# Reading the interface between a nanobody and a protein adenylyltransferase

The surface our nanobody covers on its target, a protein adenylyltransferase, has two kinds of chemistry. A helix presents exposed hydrophobic side chains, while acidic residues lie farther along it and on a neighbouring strand and loops.

Target sequence: MATEDISTRLAQLKPKLEQEYPISELGIFGSYARGEQQPDSDLDILVAFDKPVTLFDLVRLENELTEELGIEVDLVTKDSLKPRVESRVRDDLVML

Starting nanobody: EVQLVESGGGLVQAGGSLRLSCVASGIIKRNTGLAWYRQPPGNERDWVATIKGILIEYADSVKGRFTVSRDNAKNTLYLQMNSLEPEDTATYYCWDLKKEIWGQGTLVTVSS

The two are predicted to dock like this:
């Protein structure tokens, strides 16, 4: 699936997800954002929340995204990034 | 089909340590959500800890005493339990949050 198709699909899902989770930011990074993905590449998604969530919530959201997109999703929270890693993620990031 | 097998349980004196293992028969990716639960005798299963990637959460009752780790090359989840107390006596289970499967459990008995 091409990056633009995934971005479009994810943007379509965003309103529904925002009703279920306190999402404040949602974006694609990594190989899919650079157009360098392989058939077995995970889709790297950056998420931020404006209220606390648990790891159970995070895994549930990740599983929902995997099912909806048909691609293994690697969901990463903005708060879990170290400053050095965050800079590299920001360079790739495609915000929705 | 994926199965989870816990091991490392046994009898230990209060203040002691044990390391539990959970071996998966299938592939566990680094970002797979995995959890430890425990079931004290005659009670419901209680959450102990969850790991996903570099993120780890612990139940308040075990923070500072228990440590979760993972060896992806061995498809193994570990639970290092230190400063054990009689209240930690339980059957310990691992849980794959995506596949929603339980292991068979390993019994930990902490004597006073």
């Amino acid at each position: 699936m091409a990056t633009e198709d995934i971005s479009t699909r994810l943007a379509q899902l965003k309103p529904k997800l925002e009703q279920e989770y306190p999402i404040s930011e949602l974006g694609i990074f990594g190989s899919y954002a650079r157009g360098e993905q392989q058939p077995d590449s995970d889709l790297d998604i950056l998420v931020a929340f404006d209220k606390p969530v648990t790891l159970f919530d995070l895994v549930r959201l990740e599983n929902e995204l995997t099912e909806e997109l048909g691609i293994e999703v690697d969901l990463v929270t903005k708060d879990s990034l170290k400053p050095r890693v965050e800079s590299r993620v920001r360079d790739d990031l495609v915000m929705l | 089909e994926v199965q989870l097998v816990e091991s490392g349980g046994g009898l230990v004196q209060a203040g002691g340590s044990l390391r539990l293992s959970c071996v998966a028969s299938g592939i566990i990716k680094r970002n797979t959500g995995l959890a430890w639960y425990r079931q004290p005798p005659g009670n419901e299963r209680d959450w102990v800890a969850t790991i996903k990637g570099i993120l780890i959460e612990y139940a308040d009752s075990v923070k500072g005493r228990f440590t979760v780790s993972r060896d992806n090359a061995k498809n193994t989840l570990y639970l290092q339990m230190n400063s054990l107390e009689p209240e930690d006596t339980a059957t310990y289970y691992c849980w794959d949050l995506k596949k929603e499967i339980w292991g068979q459990g390993t019994l930990v008995t902490v004597s006073s």

The structures here are predicted, and every outcome is computed from them rather than measured. Numbering runs sequentially along each chain, not by an antibody scheme. Every mutation is in the nanobody, and each mutant is built from and compared with the incumbent, the best design so far.

## 1. T50I, L55R, L97V

In CDR2, Thr50 touches target Leu55, and the nanobody's own Leu55 touches target Leu55 and Ser80. CDR3's Leu97 rests on target Phe56 and Val59. What happens when all three change?

Prediction: Predicted binding is essentially unchanged, so the starting design stays. Ile50 adds target Phe56, Val97 loses it, and Arg55 trades target Ser80 for a hydrogen bond to Thr77. Gains and losses may cancel.

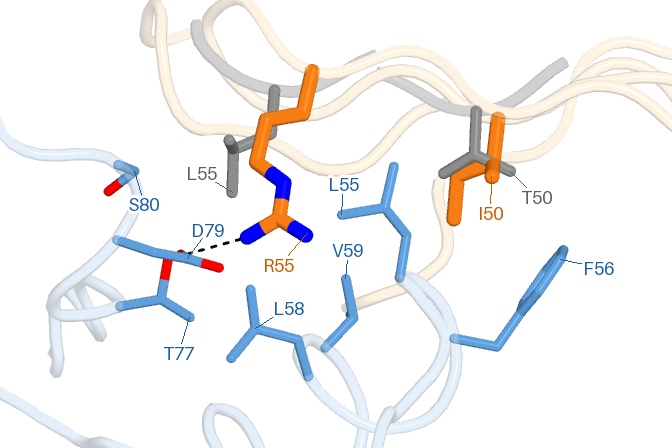
L55R and T50I near target Leu55, Phe56 and Thr77, with old side chains gray, new ones orange and target residues blue. Only one of the repeated predictions is pictured each time, with dashes for its possible hydrogen bonds; some don't hold up in repeat predictions, and the text doesn't count them.

## 2. K29A, K52M, L97W

CDR1's Lys29 forms a salt bridge with target Asp42. CDR2's Lys52 forms one with target Glu62 and lies against Leu58 and Val59. How does removing both charges fare, with tryptophan replacing Leu97 on the hydrophobic patch?

Prediction: This mutant scores far below the incumbent. No reliable binding arrangement emerges. Lost charge pairing or an oversized ring could be responsible.

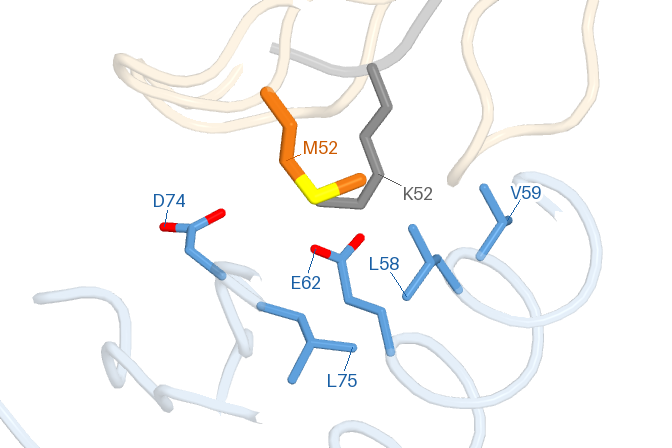
K52M beside target Leu58, Val59 and Glu62.

## 3. N31Y, E57V, K98S

CDR1's Asn31 hydrogen-bonds to target Glu62 and Asp74. CDR2's Glu57 contacts target Thr54 and Leu55, hydrogen-bonding to the latter's backbone. CDR3's Lys98 touches target Asn63 and pairs with Glu72. What follows from replacing these polar residues?

Prediction: The combination is predicted to be severely damaging. The complex cannot be modelled with confidence, perhaps because three sets of polar contacts are disturbed at once.

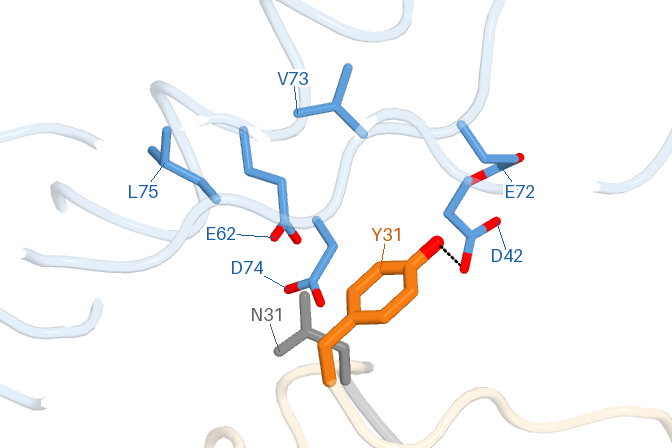
N31Y among target Glu62, Glu72 and Asp74.

## 4. K29R, N31R, T50S

Lys29 and Asn31 face the target's acids, and Thr50 faces its Leu55. What do two arginines and a smaller serine do?

Prediction: The mutant ranks worse, with no dependable placement on the target. Arginine may be too long for position 31, or serine may offer too little packing; we cannot separate them.

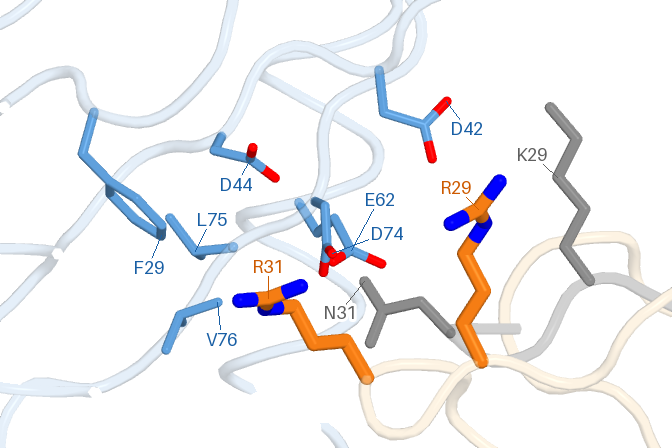
N31R and K29R near target Asp42, Glu62 and Asp74.

## 5. T50I

Thr50 touches only Leu55 on the target. What does exchanging its hydroxyl for an ethyl group do alone?

Prediction: Predicted binding is greatly improved, and this becomes the incumbent. Ile50 contacts both target Leu55 and Phe56, and nanobody Lys52 now reaches target Leu55 too. The larger, nonpolar side chain probably covers this greasy surface better. In mutant 1, then, L55R, L97V or both seem to have offset the gain.

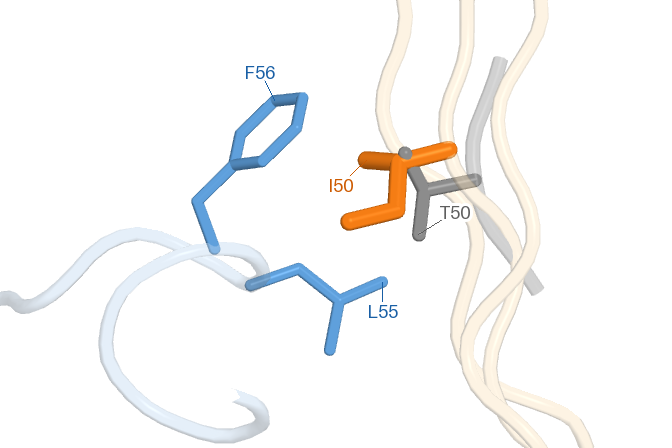
T50I against target Leu55 and Phe56.

## 6. I50Y

Ile50 now sits against target Leu55 and Phe56. How does an aromatic ring compare?

Prediction: Tyrosine is predicted to bind far worse. The model finds no convincing fit, suggesting that this space suits a compact aliphatic group better than a long ring tipped with a hydroxyl.

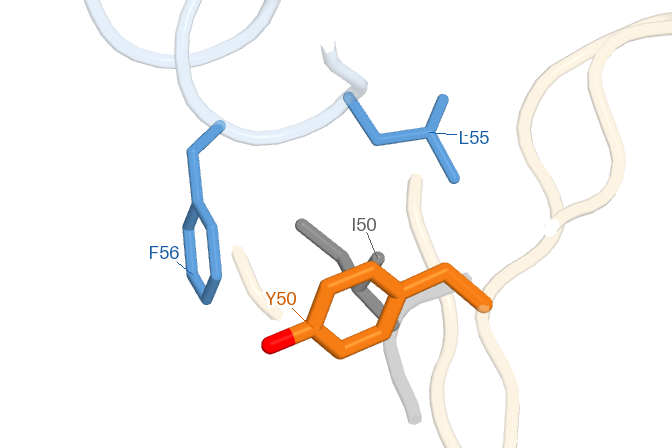
I50Y beside target Leu55 and Phe56.

## 7. I50P, I51N, L55F

All three CDR2 residues meet target Leu55: Ile51 only grazes it, nanobody Leu55 packs against it, and Ile50 also covers target Phe56. What comes of reshaping this stretch?

Prediction: The result ranks far worse, and its position on the target is uncertain. Proline removes a backbone hydrogen-bond donor and asparagine replaces a hydrophobic residue, so CDR2 may be distorted; the phenylalanine could also contribute.

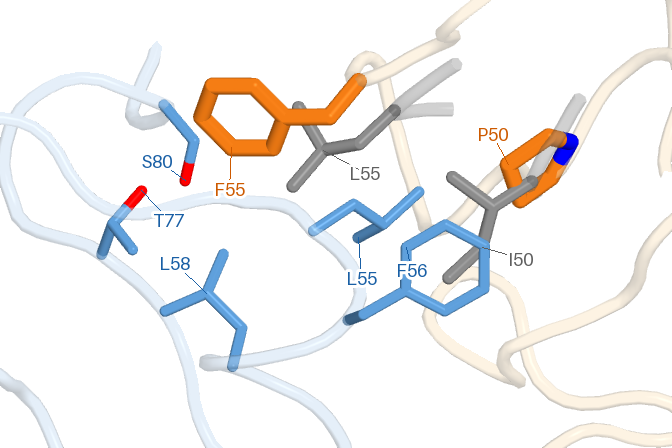
L55F and I50P near target Leu55, Phe56 and Ser80.

## 8. L55V

Nanobody Leu55 lies against the target's Leu55. Does it matter if it is one carbon shorter?

Prediction: Predicted binding is reduced. Val55 keeps that contact, but nanobody Glu57 loses its packing against target Thr54. A short side chain, branched near the backbone, may seat CDR2 less well.

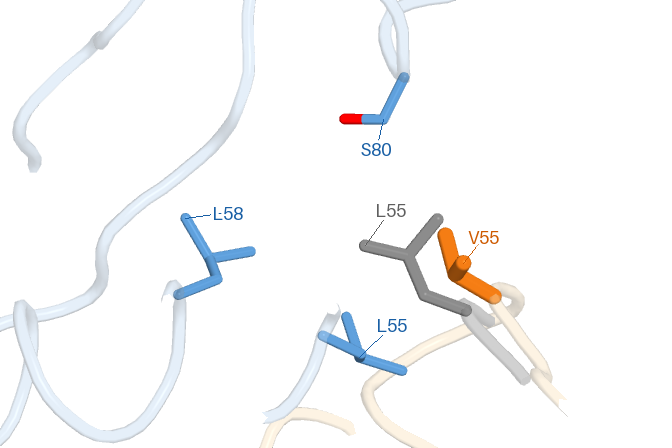
L55V near target Leu55, Leu58 and Ser80.

## 9. G33V, K52H, E57M

CDR1's Gly33 just brushes target Val59. Lys52 contacts target Leu55, Val59 and Glu62, and Glu57 bonds to the target backbone. How do three less polar or less charged replacements fare?

Prediction: They score far below the incumbent, without a trustworthy model of the complex. Histidine is shorter than lysine and mostly neutral, methionine is a poor hydrogen-bond acceptor, and valine may crowd the helix. Any could matter.

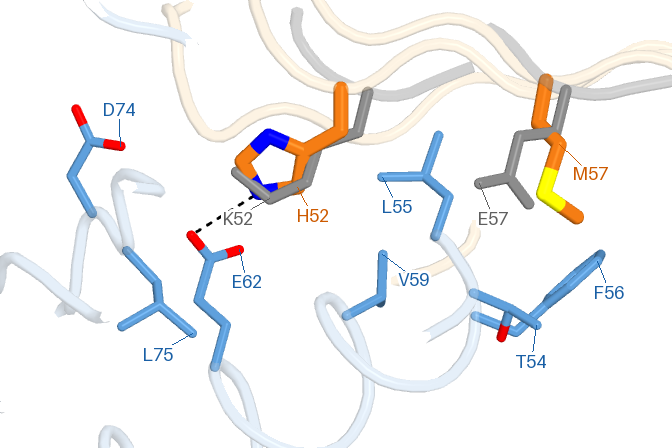
K52H and E57M near target Thr54, Leu55 and Glu62.

## 10. I56T, E57D, L97V

CDR2's Ile56 skims target Leu55, whose backbone bonds to Glu57. Leu97 covers target Phe56 and Val59 and makes a backbone hydrogen bond with Asn63. What happens when each shrinks?

Prediction: This mutant is predicted to bind worse. Thr56 still skims the target, Asp57 loses its hydrogen bond and most packing, and Val97 keeps its packing but loses the bond to target Asn63. Aspartate retains the charge, so reach may be what position 57 needs.

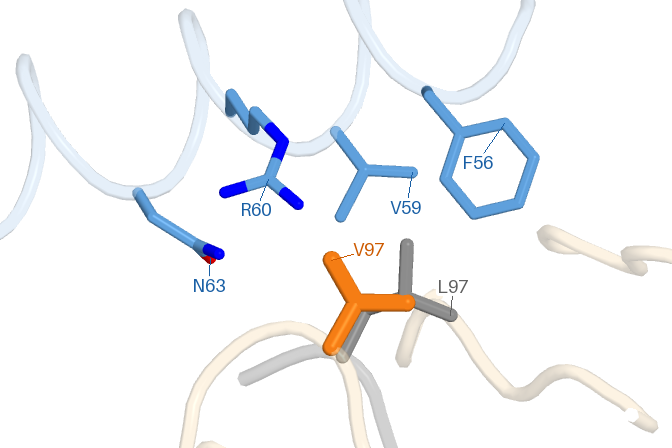
L97V beside target Phe56, Val59 and Asn63.

## 11. I28T, K29R, K98R

CDR1's Ile28 makes no lasting target contact. Lys29 pairs with target Asp42, while Lys98 pairs with target Glu72 and touches Asn63. Does the kind of positive charge matter?

Prediction: The set is predicted to be advantageous and becomes the incumbent. Thr28 remains out of contact. Arg29 bridges target Asp42 and Glu72. Arg98 bridges target Glu62 and Glu72, and hydrogen-bonds to Asn63 and the Val73 backbone. Arginine's broad guanidinium can engage several partners, a plausible explanation, though no mutation is isolated. K29R also appeared in mutant 4, whose loss may therefore lie with its companions.

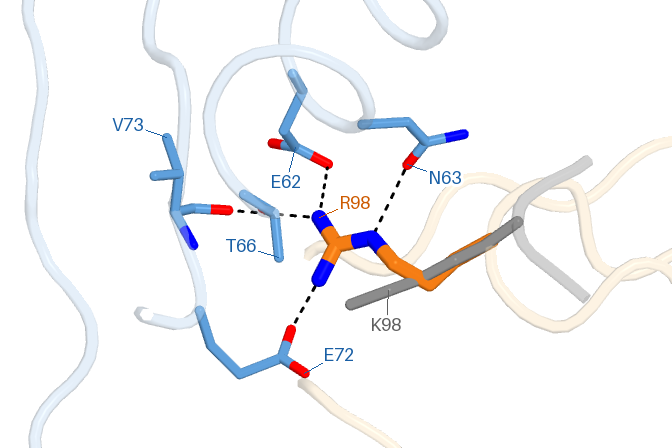
K98R among target Glu62, Asn63, Glu72 and Val73.

## 12. R29K, I50T, I54V

Arg29 spans two target acids, Ile50 covers target Leu55 and Phe56, and CDR2's Ile54 grazes target Ser80. What do two reversions and a trim produce?

Prediction: Predicted binding is sharply reduced. Lys29 loses target Glu72, Thr50 loses target Phe56, and Val54 changes little. Nanobody Lys52 and Arg98 each lose a hydrogen bond as well. Given mutant 5, I50T probably explains much of the drop.

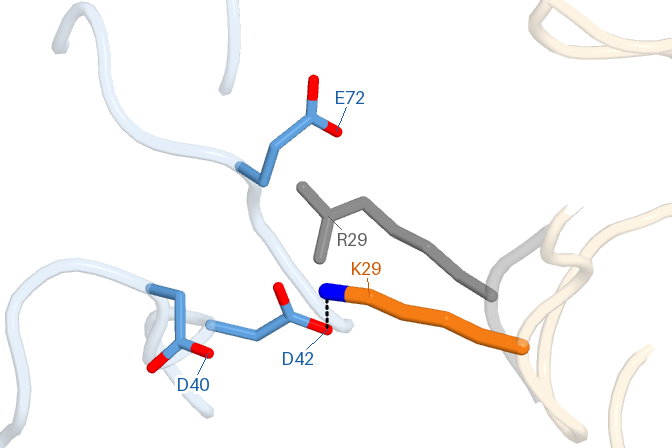
R29K near target Asp40, Asp42 and Glu72.

## 13. R29G, E57L, L97F

Arg29 pairs with target Asp42 and Glu72, Glu57 bonds to the target backbone, and Leu97 covers target Phe56 and Val59. Can hydrophobic contact stand in for charge?

Prediction: The mutant ranks far worse. Gly29 loses hold of the target. Leu57 touches target Leu55 and Phe56 but gives up the hydrogen bond, while Phe97 keeps leucine's contacts. The missing polar interactions are the likelier cause.

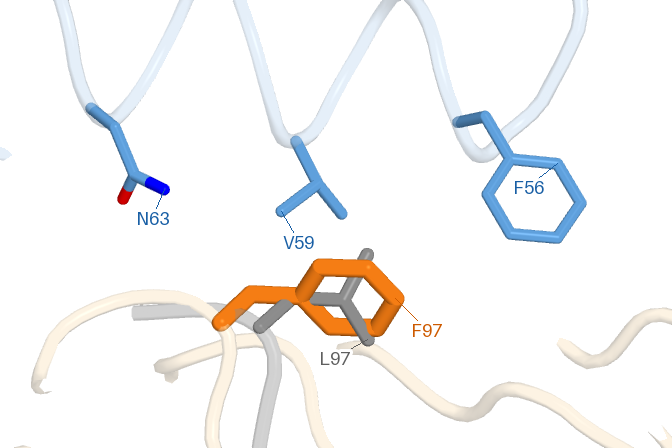
L97F beside target Phe56, Val59 and Asn63.

## 14. R29N, N31G, L55T

Next to the salt-bridging Arg29, Asn31 hydrogen-bonds to target Asp74. Nanobody Leu55 touches target Leu55 and Ser80. How do smaller, neutral residues compare?

Prediction: They score below the incumbent. Asn29 has no stable partner, Gly31 loses the hydrogen bond, and Thr55 loses target Ser80. As with L55V, nanobody Glu57 slips from target Thr54. Shorter reach probably costs contact on both sides of the interface.

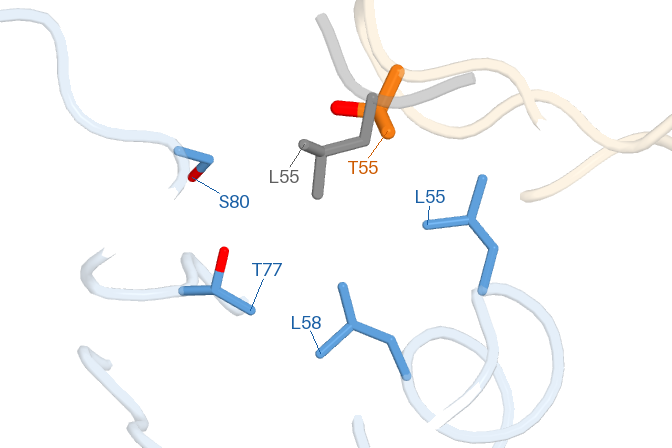
L55T near target Leu55, Thr77 and Ser80.

## 15. I50Y

Ile50 still rests on target Leu55 and Phe56. With arginines now at nanobody positions 29 and 98, how does tyrosine fare?

Prediction: It is again predicted to be severely damaging. No credible complex forms, which suggests that extra salt bridges cannot make up for a poor fit here.

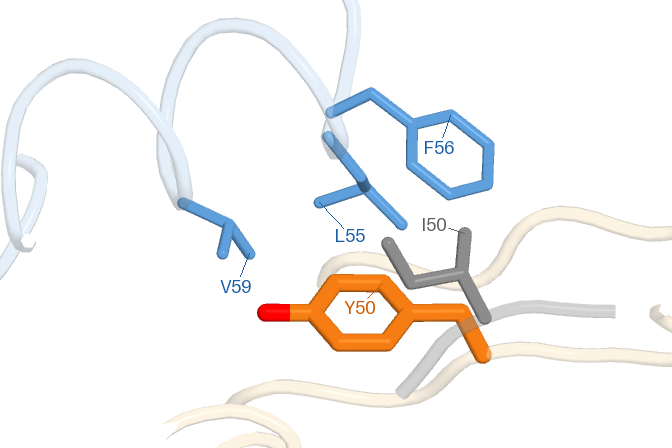
I50Y near target Leu55, Phe56 and Val59.

## 16. T32R, G33A, E100F

CDR1's Thr32 and CDR3's Glu100 have no persistent target contacts, and Gly33 only brushes target Val59. What do changes at these margins bring?

Prediction: This mutant is predicted to bind better and becomes the incumbent. Ala33 packs against target Val59, Phe100 grazes target Asn63, and Arg32 makes no lasting contact. Nanobody Arg29 settles against target Asp42 but loses Glu72, and Lys52 loses target Val59 and a bond to the Leu75 backbone. Alanine may fill a small gap, and a more positive nanobody may suit the acidic surface, but the contacts do not single out a cause.

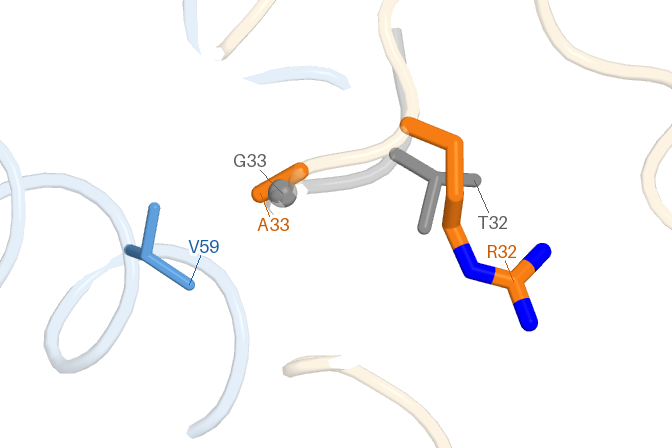
G33A and T32R, shown with target Val59.

## What the target asks of a binder

The best design overall is mutant 16, predicted to bind far better than the start. Its confidently modelled complex carries I28T, K29R, T32R, G33A, T50I, K98R and E100F.

Final nanobody: EVQLVESGGGLVQAGGSLRLSCVASGITRRNRALAWYRQPPGNERDWVAIIKGILIEYADSVKGRFTVSRDNAKNTLYLQMNSLEPEDTATYYCWDLRKFIWGQGTLVTVSS

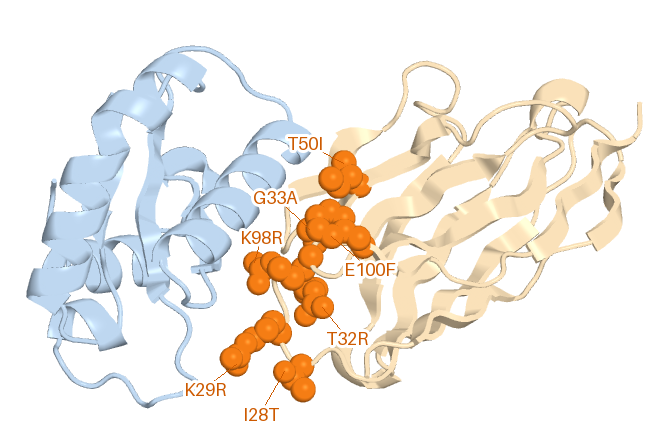
The whole final complex, with the target pale blue, the nanobody pale orange and side chains that differ from the start as orange spheres.

Over the target's Leu55, Phe56 and Val59, the predictions favor close-fitting hydrophobic side chains. Nanobody Ile50 has the clearest support, followed by Leu55. Ala33, Leu97 and framework Trp47 complete the cover, though none is tested alone.

Facing the target's acids, they favor long, positive side chains: nanobody Arg29 at target Asp42, Lys52 at target Glu62 and Asp74, and Arg98 at target Glu62 and Glu72. They also favor keeping two hydrogen bonds, from nanobody Asn31 to target Asp74 and from nanobody Glu57 to the target's Leu55 backbone. This evidence comes from combined mutations, so it is less certain position by position.

The predictions argue against tyrosine or a return to threonine at nanobody position 50, shortening at 55 or 57, and giving up salt bridges for neutral side chains.